Client: This site mixes acidic side chains, basic ones and aromatic rings, mostly on helices. How does a binder satisfy such different chemistries at once? The target is a bacterial helix-hairpin-helix domain-containing protein, and the binder is a nanobody.

Target sequence: MNNTTDVNQASCDDLLMLPGITLAQAKRIMSYIEKHNGFQTKEEFLDYLPSIGVLPQYYVKIEPLVHVIPLPPTWMKETSSSMPKSTRILDL

Starting nanobody: EVQLVESGGGLVQPGGSLRLSCVGSGRTSGIVLMGWYRQAPGQEPEFLARILNLGTTVYADSVKGRFTISRDLAKSTVYLQMDYLKPEDTAVYYCNADVEDEEGPAWGQGTQVTVSS

Here is the predicted structure of the unmutated complex.
């Protein structure tokens, strides 16, 4: 057993346990995972944190608490589309 | 509301190289990452690479060592350098951008790459 959280499998509550992570930020992390088929490395996750407003003092505290196990390729999970499409109102 | 325009596609011989560009315009300050996908006719779409704001890159295993993503932050432009091209790389290449507080990512209309003798 390890005491670190796999970011890609984390629940909202798991993410809220991380220092300096608000509910809004936890939801944005979960949205990122859905949009991009997860993070592929810990470095990617840590690079994302500034983009959602996580304060710099927390990066060093979060780093030892998490790990990343890549998810299977996106097309293996696809149920509605083989590729993300522009959903511009005028395009079909 | 970010608009993306890909360029640099074309016909190239096997073993050749191409450099794709994707220029973002509009509200580019909210871009969290930019990336590249491709889709060949009759095949599943494929993630290729993405680059985040601090420069972290992620590559699909199928293109590691042959493709290189880079970004010019001042121009909101992402590049894909493609080396040692094979006929299997023939596809339409799409750029995307994930934008903060946007419902879905922005996509370009794609640029065709054809690798054939």
């Amino acid at each position: 057993m390890n005491n670190t959280t796999d970011v890609n499998q984390a629940s909202c509550d798991d993410l809220l346990m991380l220092p300096g992570i608000t509910l809004a930020q936890a939801k944005r992390i979960m949205s990122y995972i859905e949009k991009h088929n997860g993070f592929q490395t810990k470095e990617e996750f840590l690079d994302y944190l500034p983009s959602i407003g996580v304060l710099p003092q927390y990066y060093v505290k979060i780093e030892p608490l998490v790990h990343v196990i890549p998810l299977p390729p996106t097309w293996m999970k696809e149920t509605s589309s083989s590729m993300p499409k522009s959903t511009r109102i005028l395009d079909l | 509301e970010v608009q993306l325009v890909e360029s640099g596609g074309g016909l190239v011989q096997p073993g050749g190289s191409l450099r794709l560009s994707c220029v973002g315009s509009g509200r580019t300050s909210g871009i969290v990452l930019m990336g590249w996908y491709r889709q060949a006719p009759g095949q599943e779409p494929e993630f290729l690479a993405r680059i985040l704001n601090l420069g972290t890159t992620v590559y699909a295993d199928s293109v590691k060592g042959r493709f290189t993503i880079s970004r010019d932050l001042a121009k909101s432009t992402v590049y894909l350098q493609m080396d040692y091209l094979k006929p299997e790389d023939t596809a339409v290449y799409y750029c995307n951008a994930d934008v903060e507080d946007e419902e879905g990512p922005a996509w370009g209309q794609g640029t065709q790459v054809t690798v054939s003798s």

Consultant: Polar groups that give up water need new partners, and nonpolar surfaces need a close fit. All structures and outcomes here are computed predictions, not measurements. Numbering runs sequentially along each chain, without an antibody scheme. Each mutant is compared with the template, the best design so far.

Client: Does Thr56Asn, in the binder's CDR2 loop, compromise recognition of the target?

Consultant: Yes, predicted recognition is severely compromised. Thr56 lies against the target's Glu43, Glu44 and Asp47, and hydrogen-bonds to Asp47 through both backbone and side chain. With asparagine, no reliable complex emerges. It is also polar, so the trouble may lie in its different reach and shape.

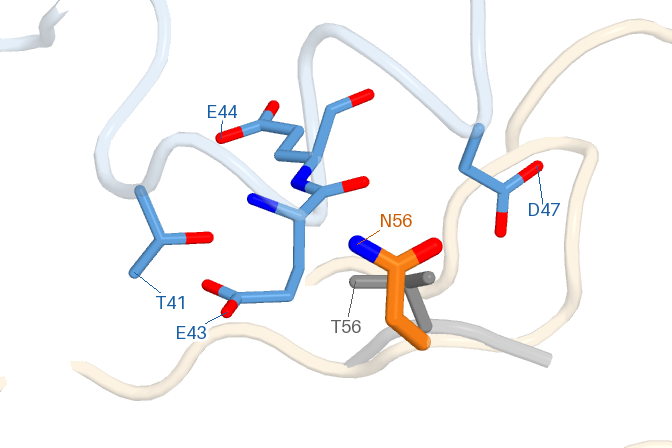
Thr56Asn laid onto the template's pose, with the old side chain gray, the new one orange, and target Thr41, Glu43, Glu44 and Asp47 blue. The close-ups each come from a single predicted structure, whose polar contacts are dashed; the discussion ignores those that don't recur across predictions.

Client: Where does Pro105Asp, in CDR3, stand relative to the template?

Consultant: Ahead in predicted binding, so it becomes the template. Proline has no consistent contact with the target, whereas aspartate forms a salt bridge with the target's Lys35. That charge pairing plausibly explains the gain, though the binder also shifts position.

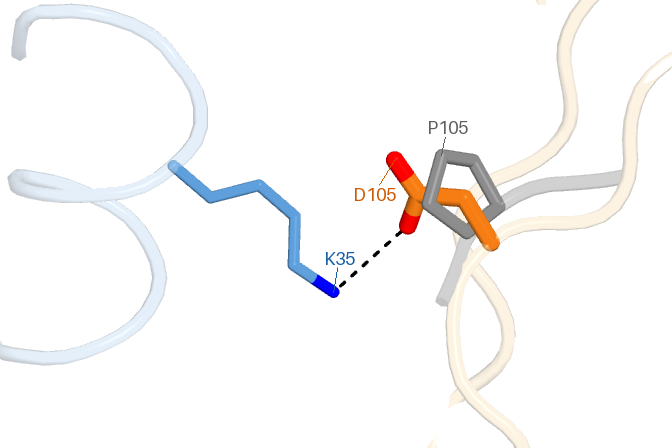
Pro105Asp with target Lys35.

Client: Does Asn53Lys, in CDR2, push affinity up or down?

Consultant: Neither, by prediction, and the template keeps asparagine. Asn53 hydrogen-bonds to the target's Ser51 and, through its backbone, to Asp47. Lysine only grazes them as the binder settles differently, which suggests that those bonds are dispensable or that the movement compensates.

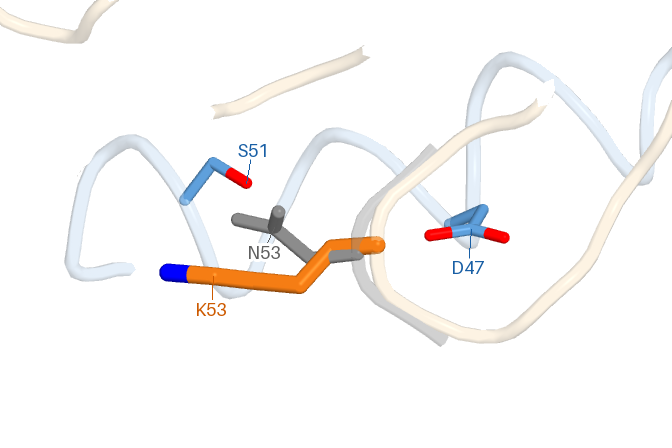
Asn53Lys with target Asp47 and Ser51.

Client: Is Asp98Gln, in CDR3, affinity-enhancing, affinity-reducing or neutral?

Consultant: It is predicted to enhance affinity and is carried forward. Asp98 pairs with the target's Lys35 and both touches and hydrogen-bonds to His36. Glutamine retains just the His36 bond. As the binder shifts, its Arg50 gives up a bond to the target's Gly38 backbone, gains one to Tyr32 and rests against His36. The benefit may come from this rearrangement, with binder Asp105 still available to pair with Lys35.

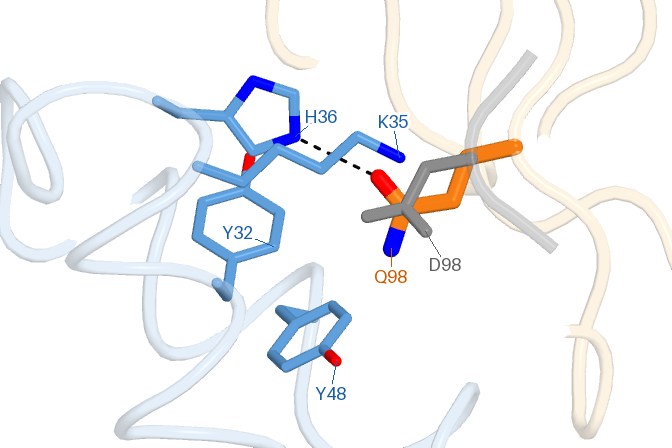
Asp98Gln with target Tyr32, Lys35, His36 and Tyr48.

Client: Is Thr56His bad news for binding?

Consultant: Yes, predicted binding suffers badly. Threonine's snug, hydrogen-bonded fit against the target's Glu43, Glu44 and Asp47 gives way to a complex too uncertain to interpret. A histidine ring is probably a poor stand-in for a small hydroxyl-bearing side chain.

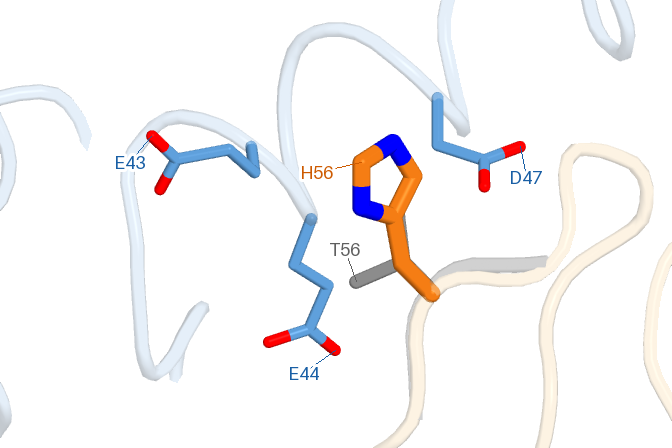
Thr56His laid onto the template's pose, with target Glu43, Glu44 and Asp47.

Client: Does Leu52Gly, in CDR2, loosen the binder's hold?

Consultant: Yes, the modelled hold is weaker, so leucine stays. Leu52 nestles against the target's Glu44, Asp47 and Tyr48, while glycine scarcely reaches Asp47. The binder moves, its CDR1 residues Val32 and Leu33 change partners, and its Arg50 loses the bond to target Tyr32. The new packing apparently cannot replace the leucine.

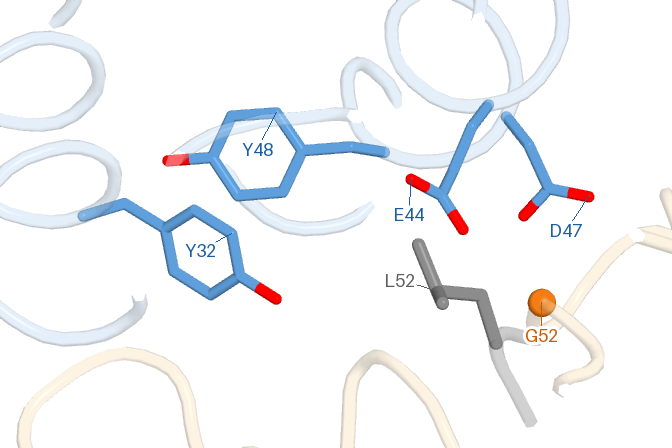
Leu52Gly with target Tyr32, Glu44, Asp47 and Tyr48.

Client: Does Val58Tyr, also in CDR2, compromise recognition?

Consultant: Yes, predicted recognition falls sharply. Valine sits against the target's Gln40 and Glu44, and the tyrosine mutant has no dependable placement. My inference is that a large ring overfills a space suited to a compact side chain.

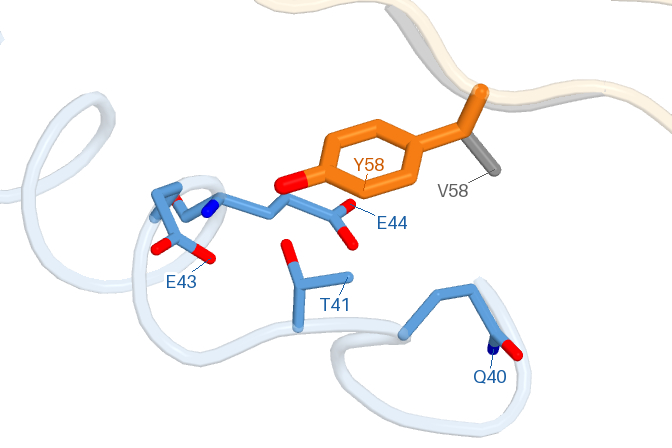
Val58Tyr laid onto the template's pose, with target Gln40, Thr41, Glu43 and Glu44.

Client: How does Arg50Ser, in the same loop, compare with the template?

Consultant: It is far behind in computed binding. Arg50 makes a salt bridge with the target's Glu44, hydrogen-bonds to Tyr32 and His36, and leans on His36. No convincing complex forms with serine, which presumably lacks both the length and the charge to link those residues.

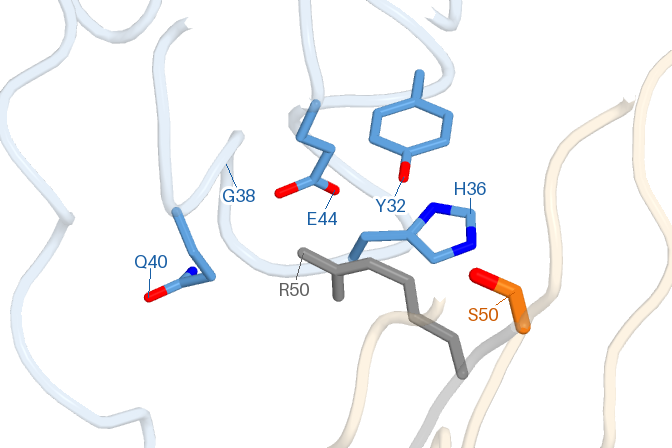
Arg50Ser with target Tyr32, His36, Gly38, Gln40 and Glu44.

Client: Which way does Leu54Asp, in CDR2, move affinity?

Consultant: Steeply down, the prediction says. Leu54 rests on the target's Asp47 and hydrogen-bonds to it through the backbone. The mutant cannot be placed with confidence. A likely reason is that it swaps nonpolar packing for a negative charge beside an already negative carboxylate.

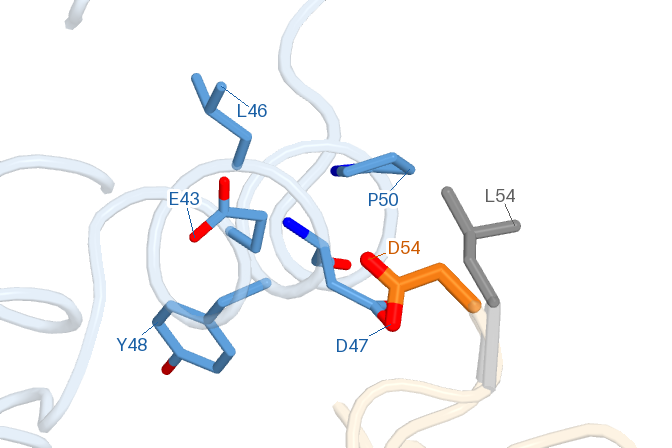
Leu54Asp laid onto the template's pose, with target Glu43, Asp47, Tyr48 and Pro50.

Client: How would you classify Gln98Leu: enhancing, reducing or neutral?

Consultant: Strongly affinity-reducing, as modelled. Leucine trades glutamine's hydrogen bond to target His36 for packing against Tyr32 and His36. Elsewhere, binder Asn53 loses its backbone bond to Asp47, although binder Arg50 regains its bond to Gly38 and Glu100 pairs with target Arg28. Aspartate and glutamine both bond to His36 and both outperform leucine, so that histidine seems to favor a polar partner.

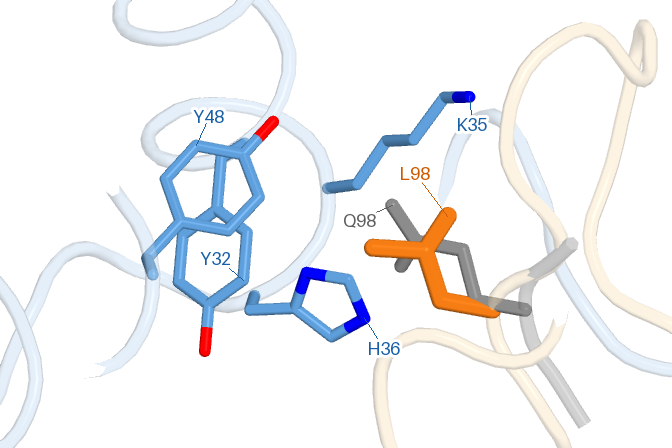
Gln98Leu with target Tyr32, Lys35, His36 and Tyr48.

Client: Does Asp105Ser spell trouble for binding?

Consultant: Yes, expected binding drops a long way. Serine cannot reproduce aspartate's salt bridge to the target's Lys35, and no trustworthy arrangement appears. The missing charge probably matters, but the starting design forms a complex with proline here, so the contacts do not fully explain so large a loss.

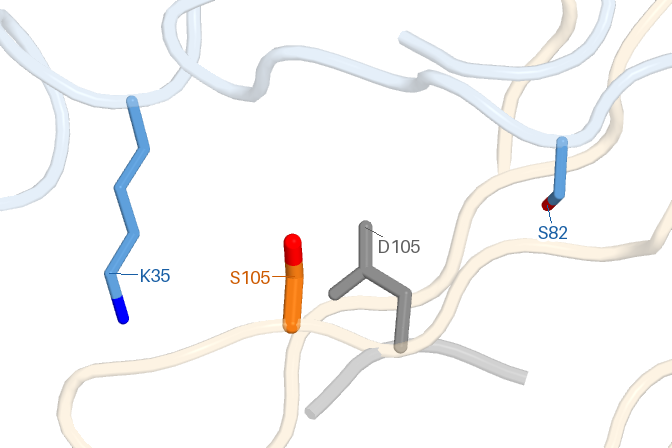
Asp105Ser with target Lys35 and Ser82.

Client: Does Gly55Val, in CDR2, reduce the hold on the target?

Consultant: Yes, the predicted hold is greatly reduced. Gly55 offers a backbone hydrogen bond to the target's Asp47, and with valine the binder's position is unresolved. Glycine permits backbone shapes that a beta-branched residue resists, and the loop may need such a shape here.

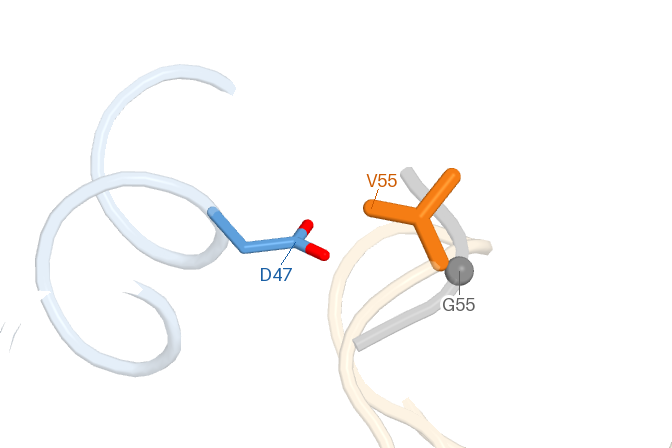
Gly55Val laid onto the template's pose, with target Asp47.

Client: Is recognition compromised by Leu52Tyr?

Consultant: Yes, heavily, according to the prediction. Leucine fits against the target's Glu44, Asp47 and Tyr48, but tyrosine yields no credible complex. Since glycine also loses ground, this looks like a space of limited size that glycine leaves empty and tyrosine crowds.

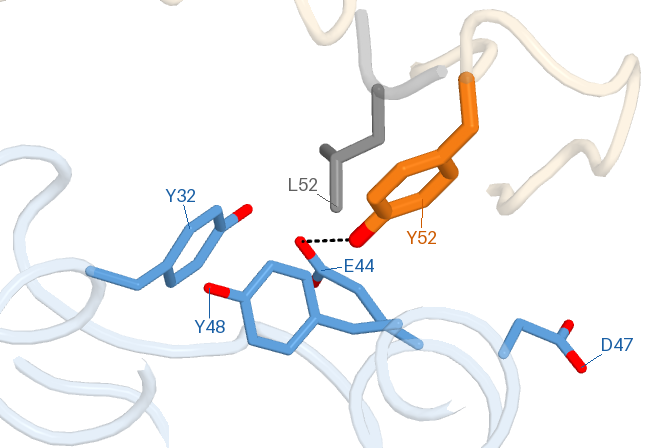
Leu52Tyr with target Tyr32, Glu44, Asp47 and Tyr48.

Client: Where does Asp101Gln, in CDR3, stand against the template?

Consultant: About level in predicted binding, so it is not adopted. Asp101 has a salt bridge with the target's Arg28, which glutamine merely brushes. The binder's neighboring Glu100 takes over that pairing, which may be why the substitution costs so little.

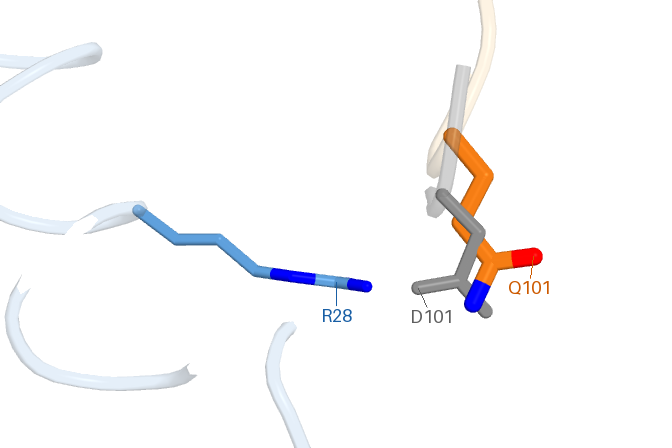
Asp101Gln with target Arg28.

Client: Does Glu100Leu send affinity up or down?

Consultant: Up, as computed, and this mutant becomes the template. Glu100 makes only glancing contact with the target's Arg28 and Ser51, while leucine settles against Arg28 and Ile52. With binder Asp101 already answering the arginine's charge, this position seems better spent on nonpolar contact, which both isoleucine and arginine's hydrocarbon stem can offer.

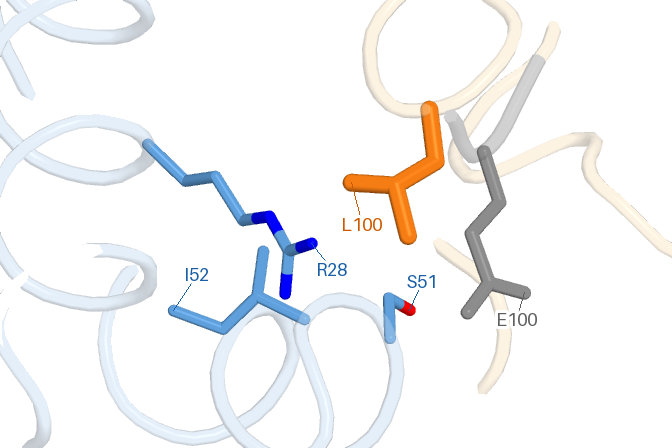
Glu100Leu with target Arg28, Ser51 and Ile52.

Client: Is Thr56Lys bad news for binding?

Consultant: Yes, modelled binding suffers greatly. A positive charge might seem suited to the target's Glu43, Glu44 and Asp47, which threonine touches, yet the mutant finds no reliable placement. Asparagine, histidine and lysine all fare badly, suggesting that threonine's compact shape and bond to Asp47 count for more than opposite charge.

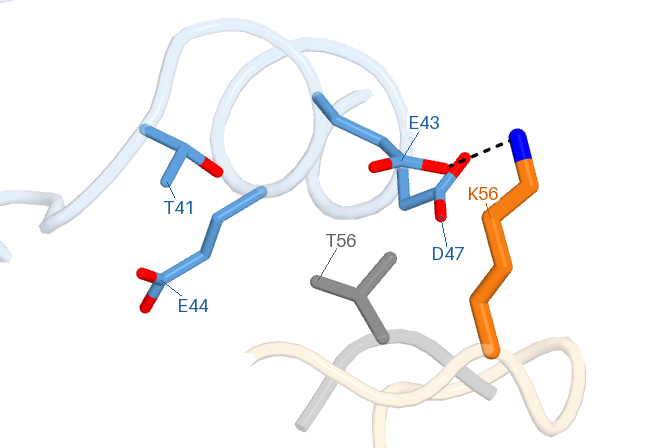
Thr56Lys with target Thr41, Glu43, Glu44 and Asp47.

Client: Does Asn53Tyr weaken the binder's grip?

Consultant: Yes, the predicted grip is much weaker. Tyrosine keeps the backbone bond to the target's Asp47, loses the bond to Ser51 and lies against Pro50. Lysine gives up the Ser51 bond without evident cost, so that loss alone is no explanation. The ring may fit awkwardly, but the contacts leave the cause open.

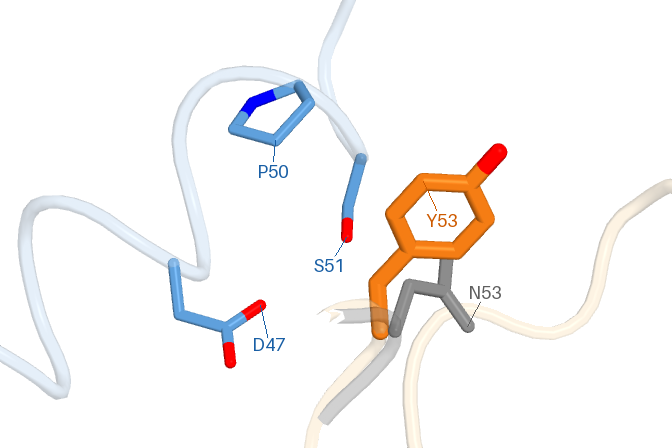
Asn53Tyr with target Asp47, Pro50 and Ser51.

Client: Does Gly55Tyr compromise recognition?

Consultant: Yes, predicted recognition declines, though less than with valine. Tyrosine preserves the backbone bond to the target's Asp47 and adds no contact, so the contacts do not account for the decline. Backbone strain would fit both mutants, with beta-branched valine the harder to accommodate.

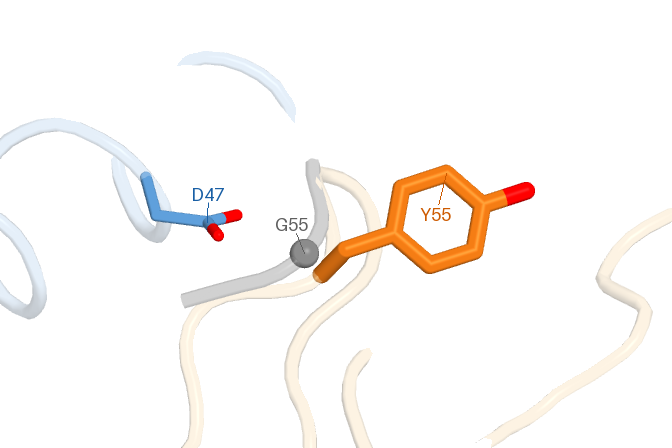
Gly55Tyr with target Asp47.

Client: Which design comes out best overall?

Consultant: The one carrying Pro105Asp, Asp98Gln and Glu100Leu, all in CDR3. Its predicted binding is far better than the starting design's, and its interface is modelled with confidence.

Its sequence is: EVQLVESGGGLVQPGGSLRLSCVGSGRTSGIVLMGWYRQAPGQEPEFLARILNLGTTVYADSVKGRFTISRDLAKSTVYLQMDYLKPEDTAVYYCNAQVLDEEGDAWGQGTQVTVSS

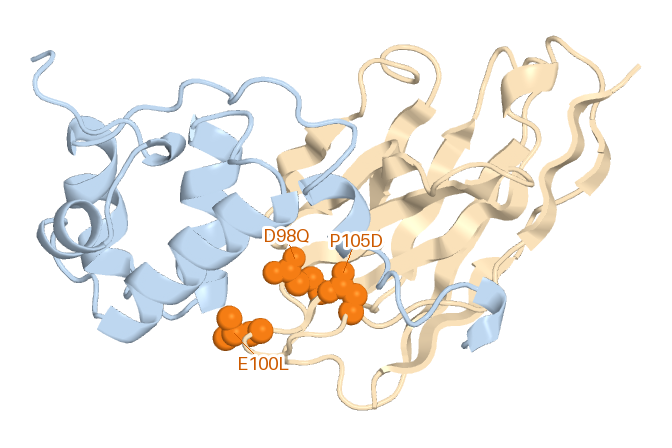
The whole final complex, with the target pale blue, the binder pale orange and the side chains that differ from the start as orange spheres.

Client: What does this target want from a binder?

Consultant: The predictions favor a closely fitted CDR2 against the target's acidic stretch of Glu43, Glu44 and Asp47. On the binder, that means Arg50 for reach and positive charge, medium-sized nonpolar side chains at Leu52 and Leu54, flexible Gly55, the small hydroxyl-bearing Thr56 and compact Val58. The backbone from Asn53 to Thr56 supplies hydrogen bonds to the target's Asp47.

In CDR3, they favor neutral, polar Gln98 facing the target's His36, acidic Asp105 facing its Lys35, and nonpolar Leu100 against its Arg28 and Ile52. Lysine at binder position 53 is tolerated, as is glutamine at 101, at least while Glu100 is there to pair with Arg28.

They disfavor tyrosine at binder positions 52, 53, 55 and 58, valine at 55, larger side chains at 56 and a negative charge at 54. They also argue against trimming Arg50 or Leu52, making position 98 nonpolar, or removing the charge at 105.